# Nanobody design against a Barstar family protein

The target is a Barstar family protein from a Clostridiales bacterium, possibly a single domain of it.

Target sequence: MNIYLLDGKDMTNRDEAYRVIAREMNLPEWFGNNLDALYDCLSEQSKDTAVIFVNTAIAEENLGEYSEKMLACFRDAAQECGYFFKEKR

Starting nanobody (VHH), numbered sequentially along the chain: QVQLQESGGGLVQAGGSLRLSCAASGNGFVFIARGWYRQAPGKERELVASISIGRPPEYADSVKGRFTISRDNAKNTVYLQMNSLKPEDTAVYYCAALALRVTPDGRFGDYLYDYWGQGTQVTVSS

Modelled complex:
Amino acid sequence: MNIYLLDGKDMTNRDEAYRVIAREMNLPEWFGNNLDALYDCLSEQSKDTAVIFVNTAIAEENLGEYSEKMLACFRDAAQECGYFFKEKR
Amino acid sequence: QVQLQESGGGLVQAGGSLRLSCAASGNGFVFIARGWYRQAPGKERELVASISIGRPPEYADSVKGRFTISRDNAKNTVYLQMNSLKPEDTAVYYCAALALRVTPDGRFGDYLYDYWGQGTQVTVSS
């Protein structure tokens, strides 16, 4: 059972957001810092995974519209793979 | 369903100490985060300290070095040790938890739950 907590307070810009995600979710060193690479890694998670993304309002302040594209990746991957994802502002 | 019960509030002179306790009851949940918030009259509720899965404890800048959050898993209780109290620490302190339901077979439920205690008054006299 894998539980990952992502905090938007740590995501001051696009590069930092990917660094936080890669660190917290133990993504491989070759992880590309883009939405396609993100979706691919999120789609490899097992069904007994839970991802909780808090302070998404702060992430939105820092990343603008890009934060919604990232959140869409999380929602879509979790729905496709059948694991838990929840966001909190 | 989780219930949170605070205790340990009261009146104390500036420079003094208090220890707040928050006992959680209920089963079938995993706590993602547990923490303490406070609200002074005429002010918005603010985070004081928290313990979260996979992260070190976090503190508001105004309490760093004076307050310590800890937990006792056997008692399902979270504590806030408050040292070197100041009049500006006067507030109602709320225990809060972010919880995820887990079924007996180890699967997660559909919701992330916010639970709050009733609050306990801390008053620091000068």

All structures and all effects on binding described here come from computation, and none from measurement.

## CDR1 and the later part of CDR3

The first mutant, G28N in the binder's CDR1, is predicted to leave binding about the same. Neither the glycine nor the asparagine keeps up any contact with the target, so the added amide has no apparent partner there. The starting design remains the baseline.

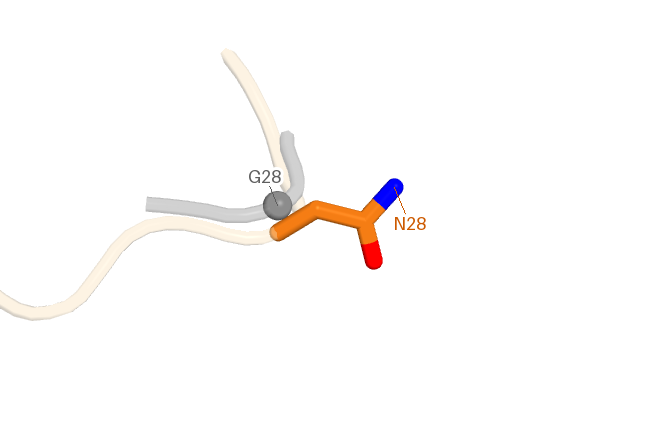
Close-up of G28N, with no target residue near enough to draw; close-ups show old side chains in gray, new ones in orange and target residues in blue. Here and below, any dashes link polar atoms that lie close in one sampled model; only those that persist from model to model count as bonds in the text.

Y111G, in CDR3, is predicted to boost binding, and this mutant becomes the baseline. The tyrosine only grazes target F84, and so does the glycine, which leaves the gain unexplained by contacts. Removing a bulky ring that does little at the interface may give the loop more freedom to settle against the target.

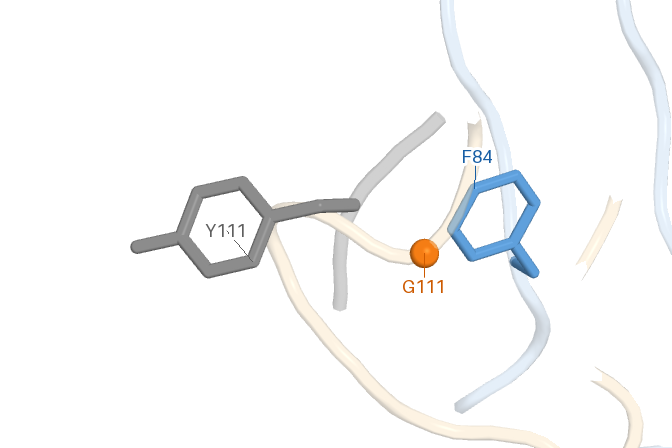
Y111G beside target F84.

Further along CDR3, D114S is predicted to diminish binding. The aspartate forms a salt bridge with target K88, whereas the shorter, uncharged serine has no lasting contact with the target. Binder L98 also loses its hold on K88. This suggests that the charge pair does more than attract: it may keep the flexible lysine where the leucine can lie against it. D114 stays.

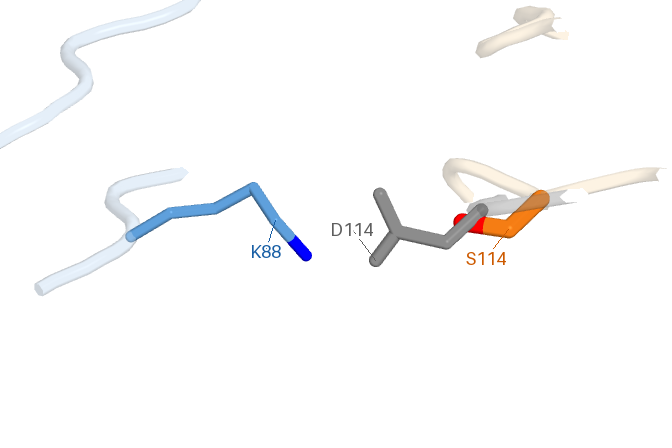
D114S with target K88.

Predicted binding is essentially unchanged by R107W, also in CDR3. The arginine just brushes target G82, while the tryptophan rests against target K47. An indole ring can cover the hydrocarbon part of a lysine side chain, but this new contact brings no clear benefit, and the change is not carried forward.

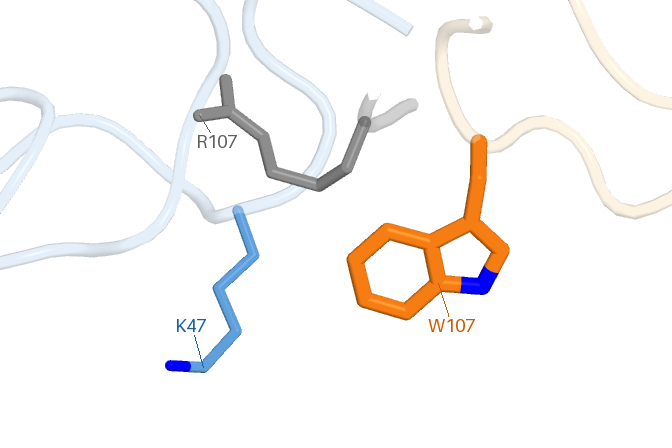
R107W with target K47, the old binder being overlaid on the new pose.

## CDR1 and CDR2 opposite target L5

The CDR1 change I32H is predicted to diminish binding sharply. In the baseline, the isoleucine nestles against target L5 and I52, both hydrophobic strand residues. With histidine, the binder cannot be placed reliably on the target, so no new contacts can be described. A flat, polar imidazole is probably a poor substitute for a branched aliphatic group on this nonpolar patch. The baseline keeps I32.

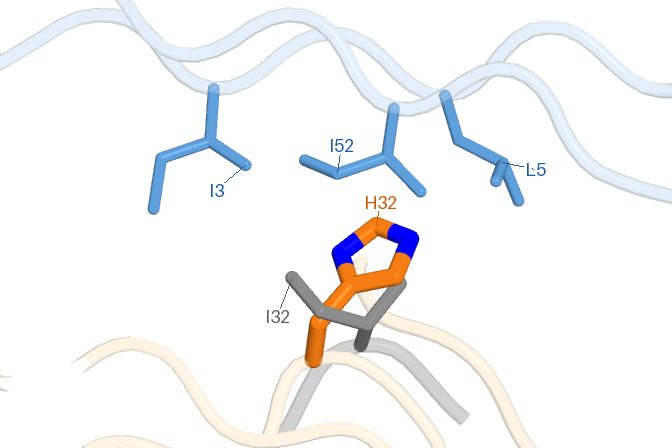
I32H with target I3, L5 and I52.

In CDR2, I53M makes no real difference to predicted binding. The binder's isoleucine lies at the limit of contact with target I3 and L5, and the longer methionine reaches both more fully. The chemistry matches, but methionine is also more flexible, and the cost of ordering it may cancel the closer fit. The baseline is unchanged.

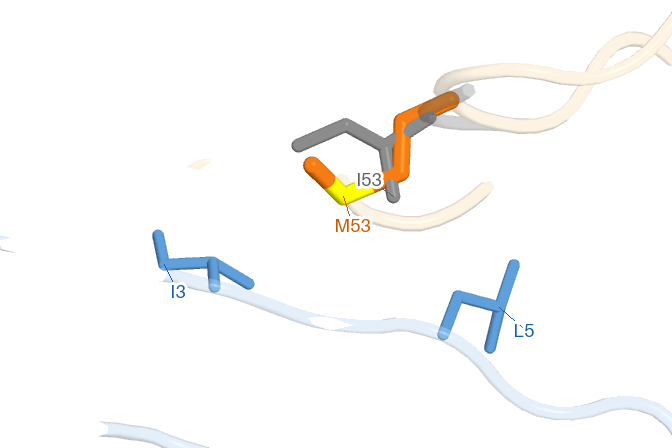
I53M with target I3 and L5.

Its neighbor S52V is predicted to diminish binding. Serine and valine each make only glancing contact with target L5, and the differences show up among the charged residues nearby. Binder R55 loses its salt bridge with target D7 and gains one with target E24. Binder E58 loses its bridge with target K9, although it also escapes the like charge of D7. The branched valine may shift CDR2 enough to unsettle these pairings, and the serine is retained.

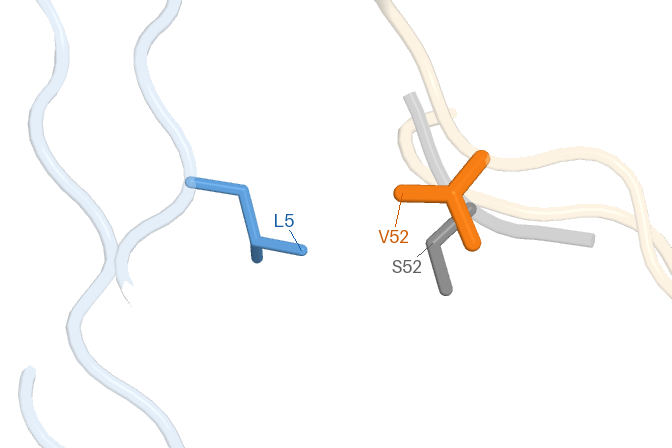
S52V beside target L5.

## CDR3 along the target's strands

The mutant R101L has a neutral predicted effect on binding. Neither side chain engages the target in any sustained way. Elsewhere, binder E58 is no longer close to the like-charged target D7, but that relief does not show in the outcome. The change is set aside.

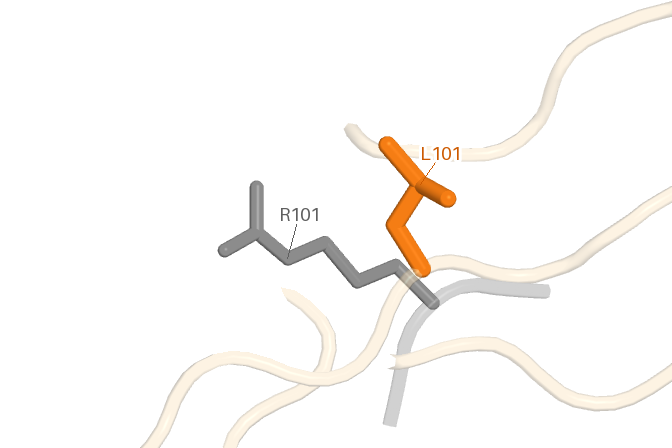
R101L, with no target residue within drawing range.

Shortening binder L98 with L98V is predicted to diminish binding. The leucine lies against target K88, and the valine, one carbon smaller, loses that contact. The salt bridge between binder D114 and K88 disappears as well, and binder R107 comes close to the like charge of target K47. Taken with D114S, this suggests that the leucine and the aspartate support each other around K88, since changing either one costs both contacts. L98 is kept.

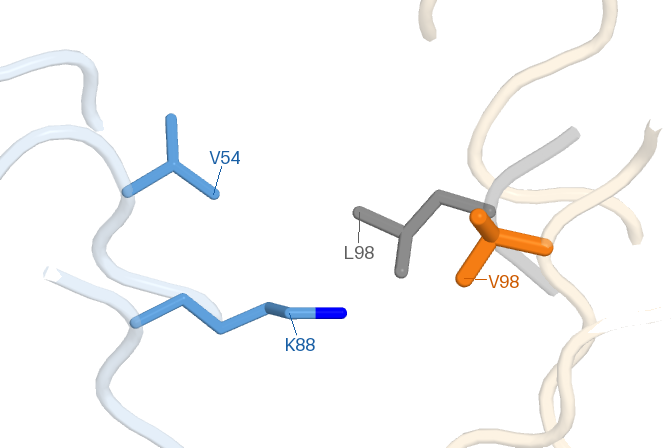
L98V with target V54 and K88.

L100I is predicted to boost binding and is carried forward into a new baseline. Both side chains sit against the ring of target F84, so the partner stays the same and the contacts do not account for the gain. Isoleucine has the volume of leucine but branches closer to the backbone, which may stiffen the loop or fit this hydrophobic surface more snugly.

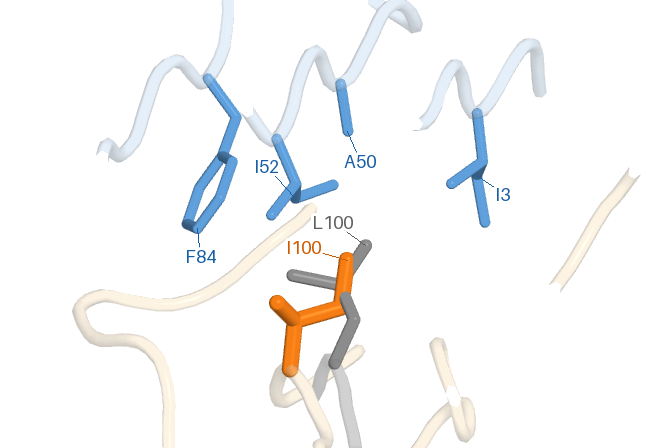
L100I among target I3, A50, I52 and F84.

With V102L, the prediction is again a boost in binding, and the mutant takes over as the baseline. The valine is in firm contact with target M1, which the larger leucine only skims. Meanwhile, binder I100 gains contact with target I52, and binder V30 loses contact with target I3. The benefit may therefore be indirect, with CDR3 reseating so that I100 covers more of the hydrophobic strand surface.

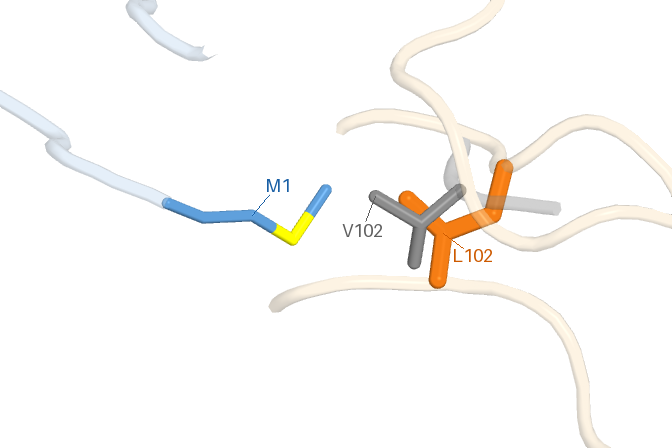
V102L beside target M1.

For G109R, the predicted effect is to diminish binding. The arginine, like the glycine before it, makes only marginal contact with target F84. Binder D110 picks up a salt bridge with target K86, but binder I100 comes away from target I52. Glycine can adopt backbone angles that other residues resist, so replacing it may reshape the loop and trade hydrophobic contact for a less useful charge pair. G109 stays in the baseline.

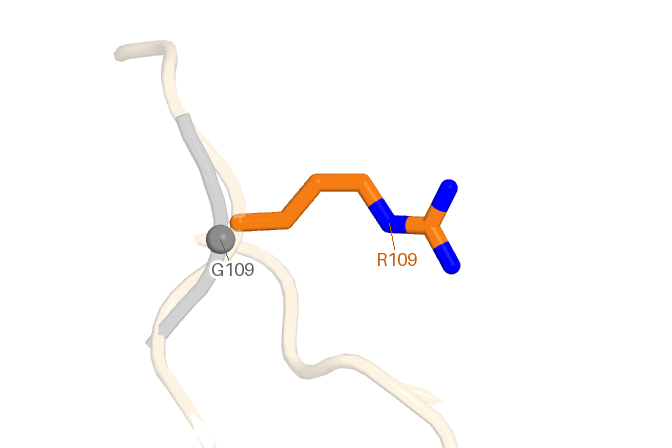
G109R, shown without target residues because none is close enough.

Enlarging binder L98 with L98F is predicted to diminish binding. The phenylalanine still leans on target K88, and the mutant even gains contacts, between binder V30 and target I3 and between binder F108 and target D48. These do not explain the loss. Since both a smaller and a larger hydrophobic side chain fare worse, the site seems to select for the size and shape of leucine, which is retained.

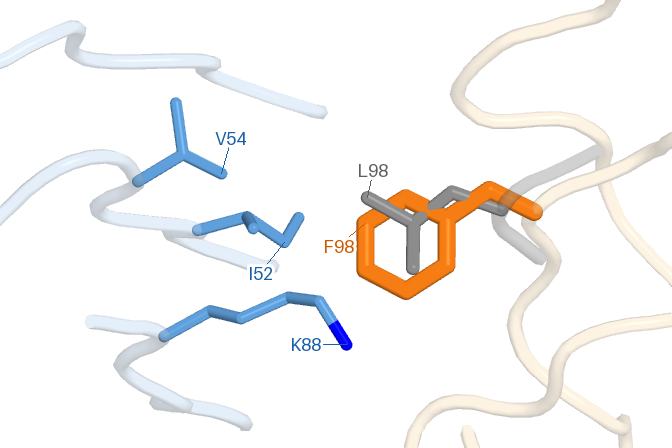
L98F with target I52, V54 and K88.

D110N is predicted neither to boost nor to diminish binding appreciably. The aspartate residue makes a backbone hydrogen bond with target K86, while the asparagine has only light contact with target F84 and K86. Giving up both that bond and the negative charge costs little, which suggests that neither is central to the interface. The baseline keeps D110.

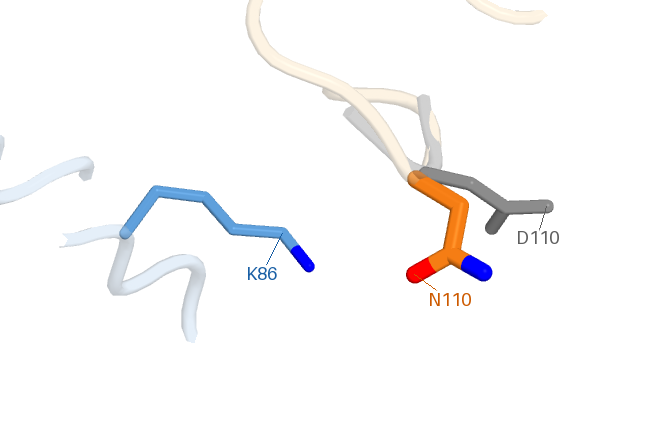
D110N beside target K86.

## Around the target's N-terminal strand

Back in CDR1, I32N is predicted to diminish binding by a large margin. The asparagine still meets target I52 but lacks the isoleucine's contact with target L5, and a new contact between binder F108 and target D48 does not make up for it. Asparagine is smaller, and its amide needs hydrogen-bond partners that these aliphatic side chains cannot supply. Both polar replacements tried here fare far worse than isoleucine, which points to a need for hydrophobic bulk. I32 is kept.

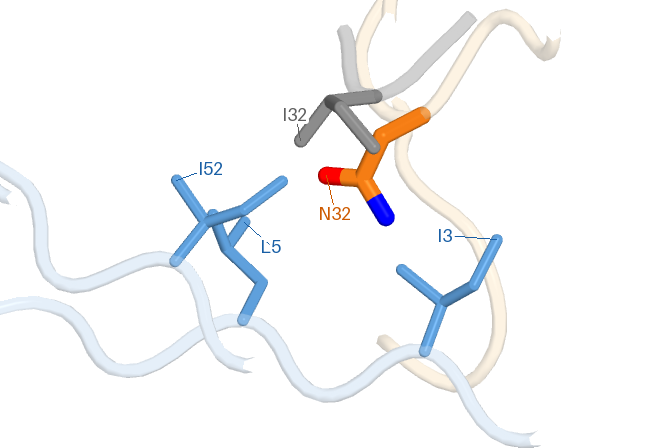
I32N with target I3, L5 and I52.

The CDR2 change R55K is predicted to boost binding, and it joins the baseline. The arginine lies against target L5 and forms salt bridges with target D7 and D10. The lysine keeps both bridges and lies along D7 instead of L5, while binder V30 regains contact with target I3. The positive charge is preserved, so the gain may come from a slimmer side chain that fits the acidic pair better and lets CDR1 sit closer.

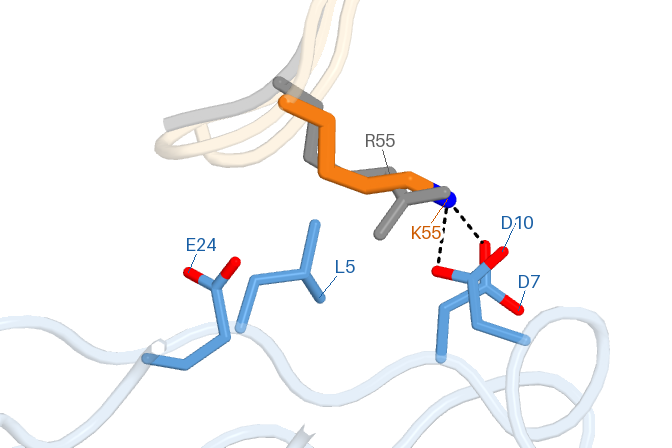
R55K with target L5, D7, D10 and E24.

In CDR3, F108V leaves predicted binding roughly where it is. The phenylalanine spreads across target M1, I3, T49, A50 and F84. The valine keeps M1, A50 and F84 but no longer reaches I3 or T49. Its neighbors appear to compensate, as binder I100 takes up contact with target I3 and binder L102 with target M1. The patch seems to accept hydrophobic cover from more than one arrangement of side chains. F108 remains in the baseline.

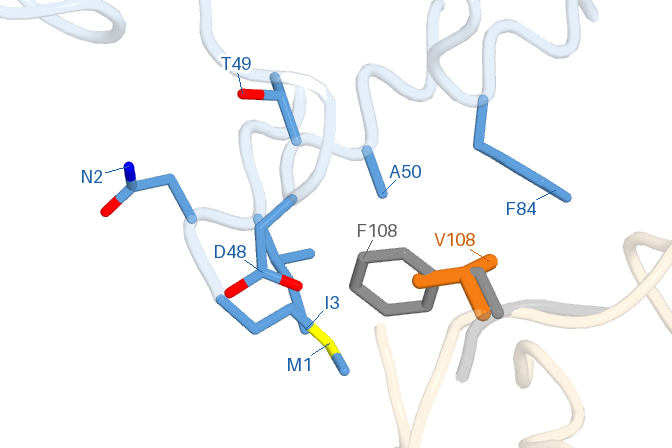
F108V among target M1, I3, T49, A50 and F84.

G54Y, in CDR2, is predicted to diminish binding. The glycine is only just in contact with target E24. The tyrosine reaches target I3, lying against it and hydrogen-bonding to its backbone, but binder V30 loses its own contact with I3. The ring may crowd out the valine, or the loop may need glycine's backbone freedom at this position. The change is dropped.

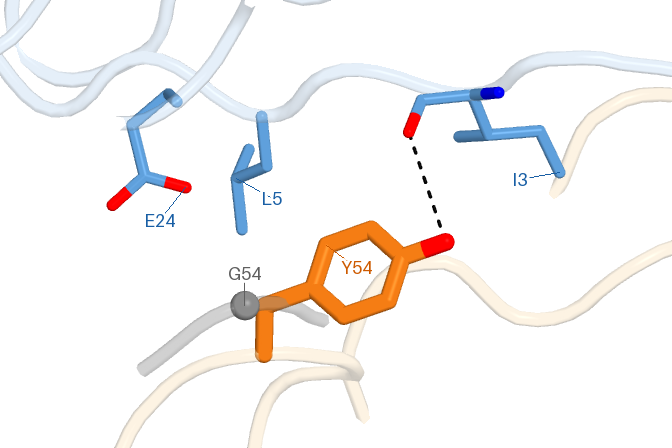
G54Y with target I3, L5 and E24.

## The whole interface

The best design overall is the R55K mutant, which also carries Y111G, L100I and V102L. It is predicted to bind far better than the starting nanobody, and its interface is modelled with confidence.

Final sequence: QVQLQESGGGLVQAGGSLRLSCAASGNGFVFIARGWYRQAPGKERELVASISIGKPPEYADSVKGRFTISRDNAKNTVYLQMNSLKPEDTAVYYCAALAIRLTPDGRFGDGLYDYWGQGTQVTVSS

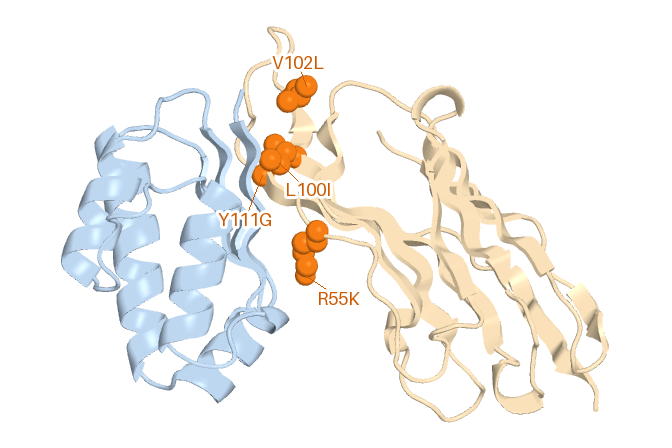
The final complex, with the target in pale blue, the binder in pale orange and the side chains that differ from the start as orange spheres.

## What the target wants from a binder

The predictions favor nonpolar cover over the target's strand residues I3, L5, A50, I52 and F84. The most sensitive binder position tested is 32, where isoleucine meets target L5 and I52 and both histidine and asparagine are heavily penalized. Isoleucine is also preferred to leucine at binder position 100, against target I52 and F84. Binder V30 and I53 cover target I3, and binder F108 extends the patch toward target M1. Binder positions 53 and 108 are more forgiving, tolerating methionine and valine respectively.

At target K88, the predictions favor a hydrophobic contact and an opposite charge together: leucine at binder position 98 and aspartate at 114. Binder L112 also lies against this lysine and against target I52 and K86, though it is not varied here. At target D7 and D10, lysine is preferred to arginine at binder position 55, with binder E58 pairing with target K9 nearby.

Residues with little direct contact matter too, probably through loop shape. In the binder, the predictions favor serine at 52, leucine at 102 and glycine at 54, 109 and 111. They argue against polar side chains at 32, resizing the leucine at 98, removing the charge at 114 and adding bulk at those glycines. An extra contact is not enough on its own, since R107W, I53M and G54Y each add or tighten one without improving predicted binding.